Interviewer: What is the target?

Designer: It is ribosomal protein L7Ae from Bacillaceae, or possibly one domain of it.

Interviewer: The target sequence is MTASFLSFLGLAARAGRVKTGDDTVLKEMRKGSLHLVIIASDASPNTQKKFRDKSSYYHVPMLIAKDRDSLGQAIGKHSRVIVGVTDKGFANKLISMLDD

The starting binder, a 93-residue minibinder, is SEEKIAKKLAKIFKKNPSLKPAVMAFLASLIAKGGSPLTDEEFEAMHEFLVDEVVQNEGVPDGDKAEVKAFLRKALKYMLENKEEVLELLKNQ

In silico complex, binder last:
Amino acid sequence: MTASFLSFLGLAARAGRVKTGDDTVLKEMRKGSLHLVIIASDASPNTQKKFRDKSSYYHVPMLIAKDRDSLGQAIGKHSRVIVGVTDKGFANKLISMLDD
Amino acid sequence: SEEKIAKKLAKIFKKNPSLKPAVMAFLASLIAKGGSPLTDEEFEAMHEFLVDEVVQNEGVPDGDKAEVKAFLRKALKYMLENKEEVLELLKNQ
Repeated sequence: MTASFLSFLGLAARAGRVKTGDDTVLKEMRKGSLHLVIIASDASPNTQKKFRDKSSYYHVPMLIAKDRDSLGQAIGKHSRVIVGVTDKGFANKLISMLDD
Repeated sequence: SEEKIAKKLAKIFKKNPSLKPAVMAFLASLIAKGGSPLTDEEFEAMHEFLVDEVVQNEGVPDGDKAEVKAFLRKALKYMLENKEEVLELLKNQ
């Protein structure tokens, strides 16, 4: 049985390797501590553009996936538009789950 | 035997050092107050993560993947039953 993207994101969150929020995720990105940014598919075009530009500049992979309610629920929070992953192993696995 | 599992785990972490931060953070979170037991889905997610990393890093042939999957399931159970010991092992490696 193949694990779901949202289940694995929740595992990363339990391990303390997830950050959320615009400013927090950008801070981790600038520090070189962020290895993936996930943007909810229902994020505004301005938010999507902002993070596409920032992720390109700092060379951080970006996924647009799921929706804010699903992302928030997966990490034990209310809705979340922006989710950053601070562990390269977890990030690489999450990327692989959506490249198929 | 548990002694054989622990020795094999030490070798796996030496060959796959990228696993150490993720596994250490994972085990530490389960020890912390307020940590809930893993669901079956979370267990399978962690098992799949370990398998994918080991298979990729060590170049495990298709014919050997089943044996690796089976061992890593036993190893994950061992780590969950011996969290503090495994954390110490990883810190001292």

Where is the site?

Designer: It spans helical stretches of the target, from Ser4 to Ala15 and from Lys88 to Met97, plus Arg17 and Asp87 in loops. The binder faces it with its second and third helices and the loop between them. All structures and binding effects here are predictions, not measurements.

Interviewer: What about serine in place of Glu48 and histidine in place of Phe49?

Designer: In the parent sequence, meaning the best design so far, Glu48 forms a salt bridge with the target's Lys93, and Phe49 rests against its Phe8, Gly89 and Lys93. The pair is expected to hurt, and no reliable pose emerges. Losing a charge pair and a hydrophobic ring could both matter.

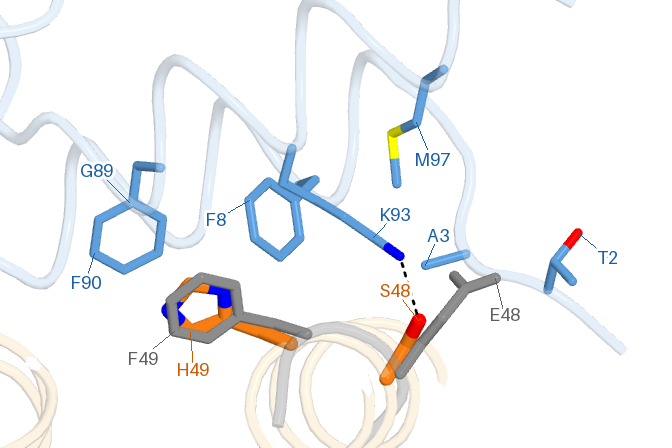
Serine in place of Glu48 and histidine in place of Phe49 near the target's Phe8, Phe90 and Lys93, with old side chains gray, new ones orange and target residues blue. Here and below, any dashes link polar atoms that lie close in one sampled model; some don't hold up in repeat predictions, and the text doesn't count them.

Interviewer: And alanine in place of Ser36, with serine in place of Thr39?

Designer: In the binder's loop, Ser36 hydrogen-bonds through its backbone to the target's Arg14, while Thr39 has no lasting contact. The variant performs about the same in silico and is not kept. Alanine makes the same backbone bond, which needs no particular side chain.

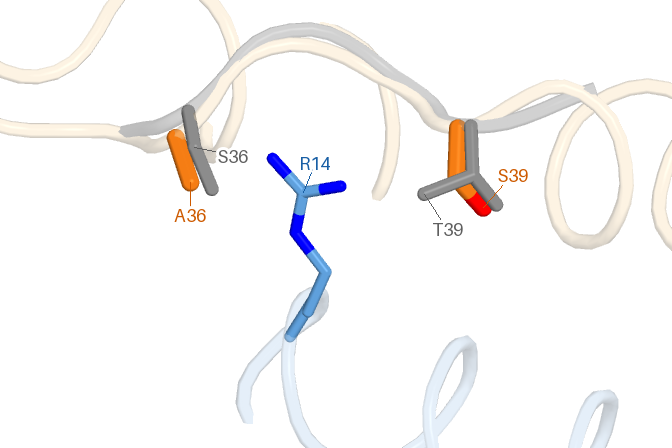
Alanine in place of Ser36 and serine in place of Thr39, with the target's Arg14.

Interviewer: What does lysine in place of Glu42 do?

Designer: Glu42, in the third helix, lies against the target's Arg14 and forms a salt bridge with it. Lysine underperforms in silico, leaving the pose uncertain. It probably turns an attraction into repulsion between positive charges.

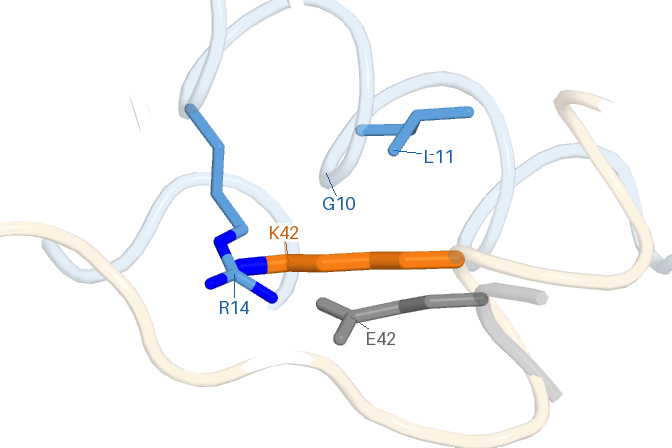
Lysine in place of Glu42, laid onto the earlier pose beside the target's Leu11 and Arg14.

Interviewer: How about leucine in place of Ala45?

Designer: Ala45, on the same helix, touches the target's Phe8. This mutation is expected to help greatly and enters the parent sequence. Leucine reaches the target's Ser7, Phe8 and Leu11, likely filling hydrophobic space that alanine leaves empty.

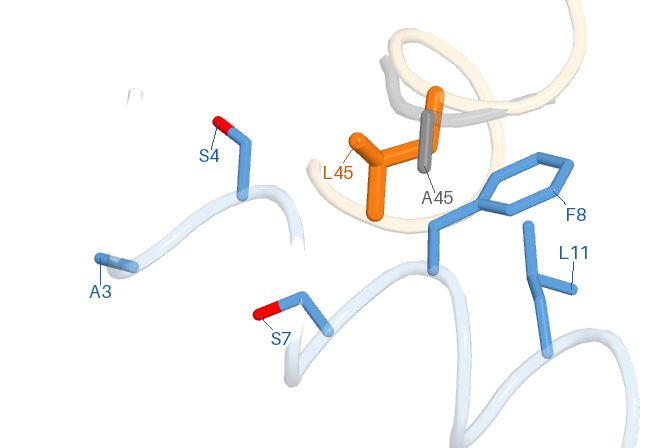
Leucine in place of Ala45, with the target's Ser7, Phe8 and Leu11.

Interviewer: And arginine in place of Leu45?

Designer: Against the leucine covering those three residues, arginine underperforms in silico. It meets the target's Ser4 and Ser7 but leaves Phe8 and Leu11, suggesting that the position needs nonpolar bulk rather than size alone.

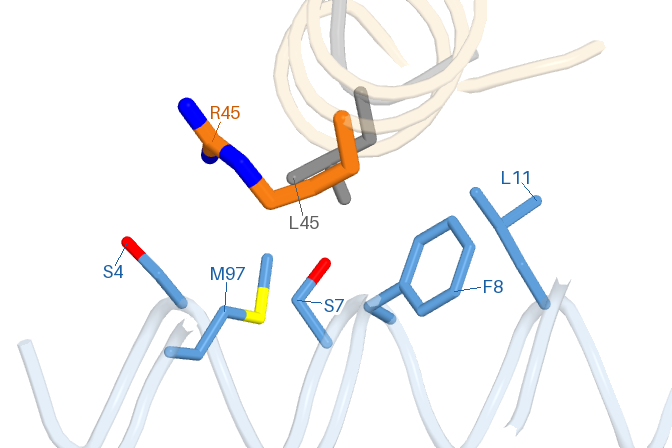
Arginine in place of Leu45, with the target's Ser4, Ser7, Phe8 and Leu11.

Interviewer: What happens with asparagine in place of Pro21?

Designer: Pro21, in the second helix, only grazes the target's Arg17 and Asp87. The mutation is expected to help and is carried forward. Asparagine itself just brushes Arg17, but the backbone of the binder's Ser18 now bonds to that arginine, while the binder's Ala22 loses contacts. Removing proline may let the helix settle differently.

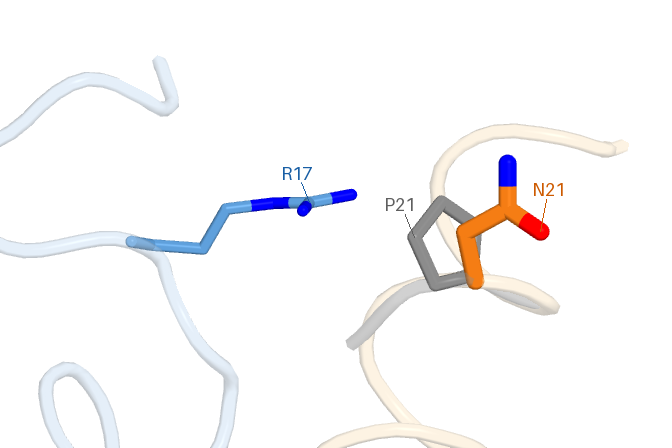
Asparagine in place of Pro21 near the target's Arg17, with the old binder laid onto the new pose.

Interviewer: Take arginine in place of Phe26, with alanine in place of Met46.

Designer: Phe26 sits against the target's Leu11, Arg14 and Ala15, and Met46 lightly touches Leu11. This pair underperforms badly in silico, with no dependable pose. A positive charge on a hydrophobic patch beside Arg14 is a plausible cause, though shortening methionine may contribute.

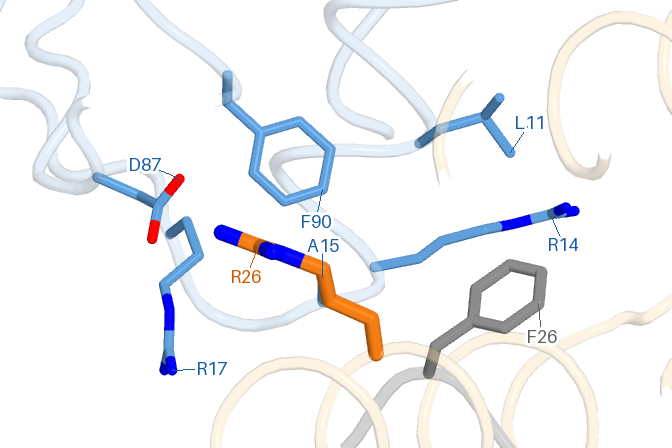
Arginine in place of Phe26, laid onto the earlier pose near the target's Leu11, Arg14 and Ala15.

Interviewer: What of tyrosine in place of Leu30 and methionine in place of Glu41?

Designer: Leu30 skims the target's Arg14, and Glu41 hydrogen-bonds to its Ser4 and Ser7. Together the mutations are expected to hurt. Tyrosine leans on Arg14, but methionine hardly reaches Ser7, so the lost hydrogen bonds may outweigh the added packing.

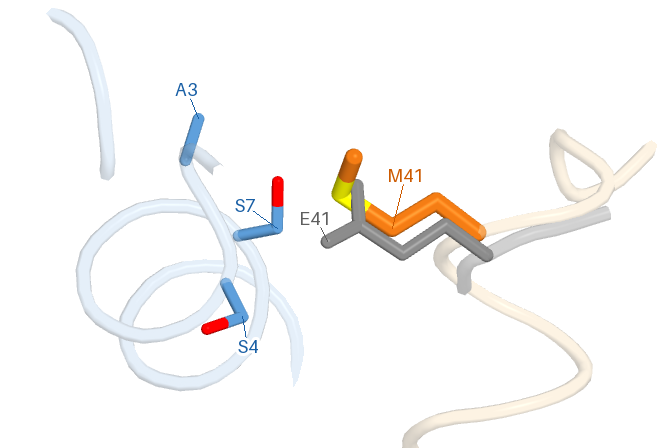
Methionine in place of Glu41, with the target's Ser4 and Ser7.

Interviewer: And tyrosine in place of Ser18?

Designer: Ser18, in the second helix, has that backbone bond to the target's Arg17. In silico, tyrosine underperforms. It lies against the target's Lys88 and the pose shifts, taking the binder's Ala25 and Phe26 off the target's Ala15. The ring may be too bulky here.

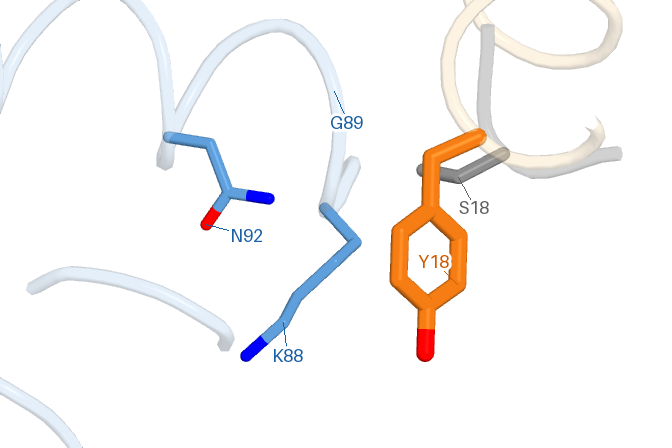
Tyrosine in place of Ser18 near the target's Lys88, with the old binder laid onto the new pose.

Interviewer: How does serine in place of Ala22 fare?

Designer: Ala22 now makes only glancing contact with the target's Ala15 and Arg17. Serine outperforms it in silico and joins the parent sequence. It hydrogen-bonds to the target's Asp87 and nestles against Phe90, so a small hydroxyl side chain seems to suit this partly polar spot.

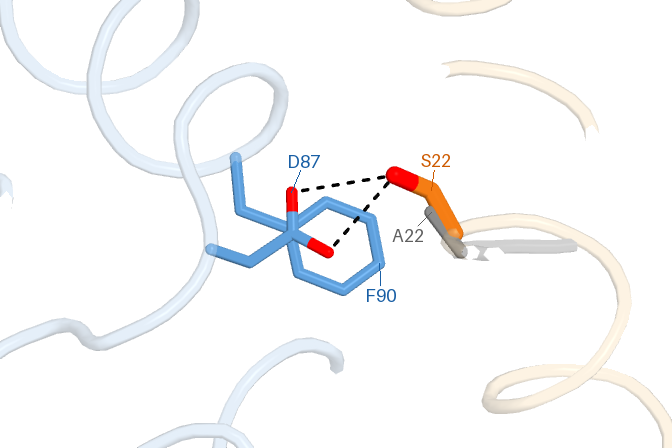
Serine in place of Ala22 near the target's Asp87 and Phe90, with the old binder laid onto the new pose.

Interviewer: What about glutamine in place of Lys33?

Designer: Lys33, in the loop, has no consistent contact with the target. The mutation is expected to hurt. Glutamine gains a hydrogen bond to the backbone of the target's Arg14, and the contacts offer no clear reason for the decline.

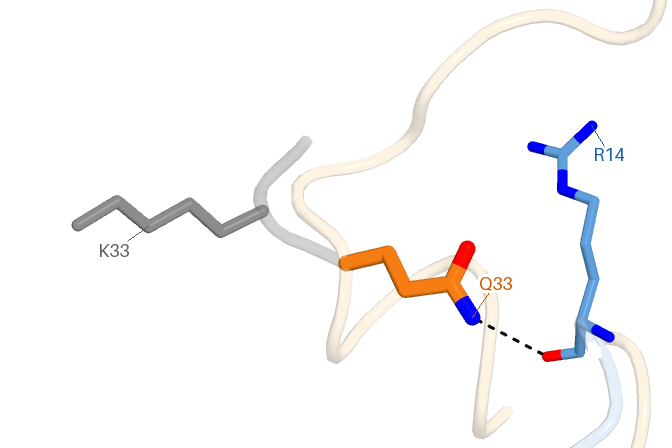
Glutamine in place of Lys33, with the target's Arg14.

Interviewer: Consider aspartate in place of Ser18, with leucine in place of Phe26.

Designer: By now Ser18 has no stable contact, and Phe26 only brushes the target's Leu11 and Ala15. The pair outperforms the parent sequence in silico, and both mutations stay. Aspartate rests against the target's Lys88, while leucine fits against Leu11 and Ala15. Complementary charge or snugger packing could explain it, and neither can be credited alone.

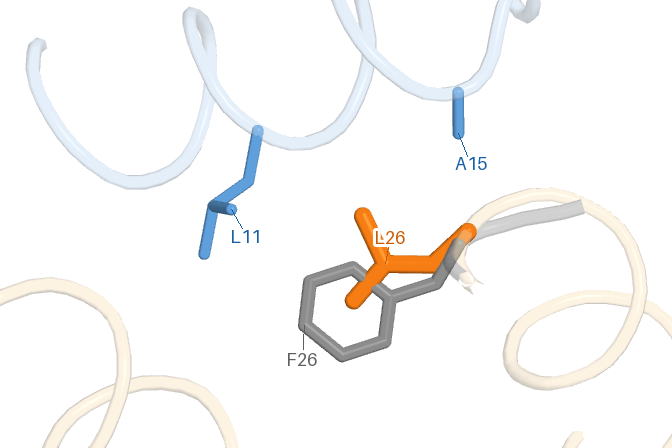
Leucine in place of Phe26, with the target's Leu11 and Ala15.

Interviewer: And threonine in place of Ser22, with phenylalanine in place of Asp52?

Designer: Ser22 contacts the target's Asp87 and Phe90, and Asp52, in the third helix, forms a salt bridge with its Lys93. These are expected to hurt severely. Threonine keeps serine's contacts, whereas phenylalanine merely lies against Lys93. I suspect the lost salt bridge, though threonine's extra methyl could also crowd the site.

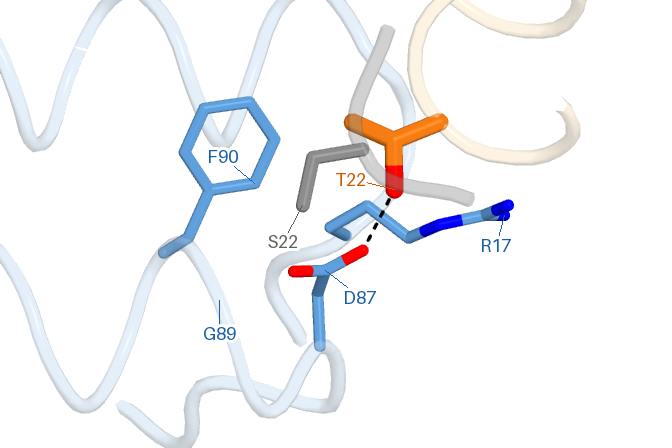
Threonine in place of Ser22, with the target's Asp87 and Phe90.

Interviewer: What does threonine in place of Pro37 do?

Designer: Pro37, in the loop, scarcely touches the target's Arg14. The mutation is expected to make little difference and is left out. Threonine's backbone bonds to Arg14 while the binder's Ser36 loses its backbone bond, apparently an even trade.

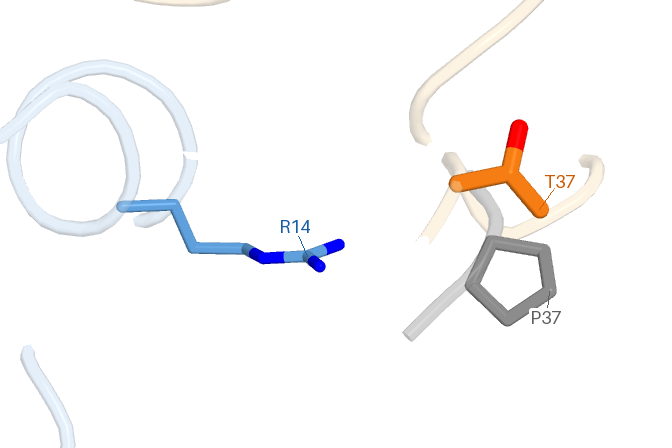
Threonine in place of Pro37, with the target's Arg14.

Interviewer: How about aspartate in place of Glu48?

Designer: Glu48 still lies along the target's Lys93 and pairs with its charge. The two come out about level in silico, so glutamate stays. The shorter aspartate hardly reaches Lys93, suggesting this bridge is dispensable, perhaps because the binder's Asp52 supplies another.

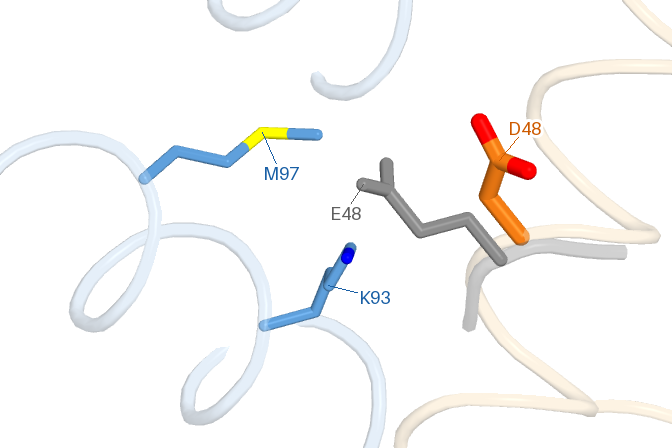
Aspartate in place of Glu48, with the target's Lys93 and Met97.

Interviewer: And tyrosine in place of Pro37?

Designer: Compared with proline and its faint touch on the target's Arg14, no real change is expected, and proline remains. Tyrosine bonds to Arg14 through its backbone as the binder's Ser36 lets go. As with threonine, the side chain seems to matter little.

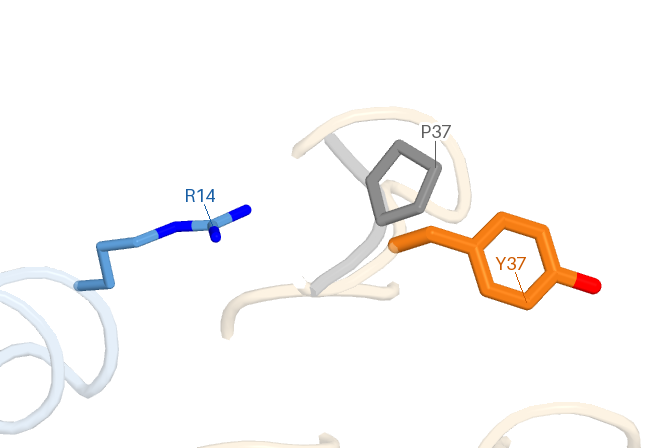
Tyrosine in place of Pro37, with the target's Arg14.

Interviewer: Which design comes out best?

Designer: The one carrying Asp18, Asn21, Ser22, Leu26 and Leu45. It far outperforms the start in silico, with a confidently predicted interface.

Its sequence is SEEKIAKKLAKIFKKNPDLKNSVMALLASLIAKGGSPLTDEEFELMHEFLVDEVVQNEGVPDGDKAEVKAFLRKALKYMLENKEEVLELLKNQ

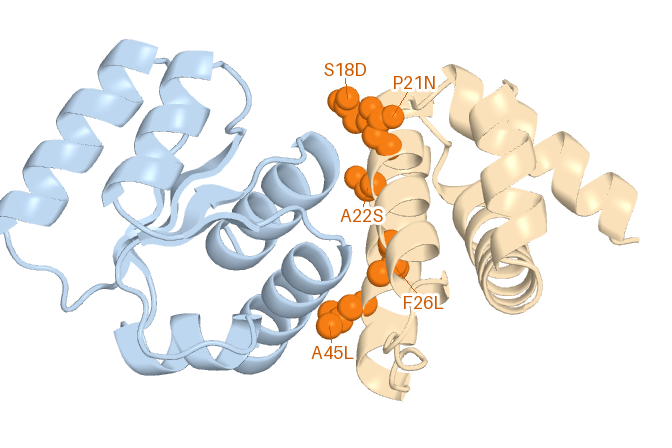
The final complex, with the target pale blue, the binder pale orange and side chains that differ from the start as orange spheres.

Interviewer: So what does this target want from a binder?

Designer: The predictions favor a hydrophobic center, with the binder's Leu26, Leu45 and Phe49 covering the target's Phe8, Leu11, Ala15 and Phe90. Around it they favor the binder's Glu42 facing the target's Arg14, and serine at binder position 22 facing the target's Asp87. With less certainty, they support the binder's Asp52, Glu41 and Asp18 beside the target's Lys93, Ser7 and Lys88, respectively. They prefer asparagine to proline at binder position 21 and tolerate some variation at 36, 37, 39 and 48. They argue against positive charge at binder positions 42, 45 and probably 26, a bulky ring at 18, and glutamine at 33.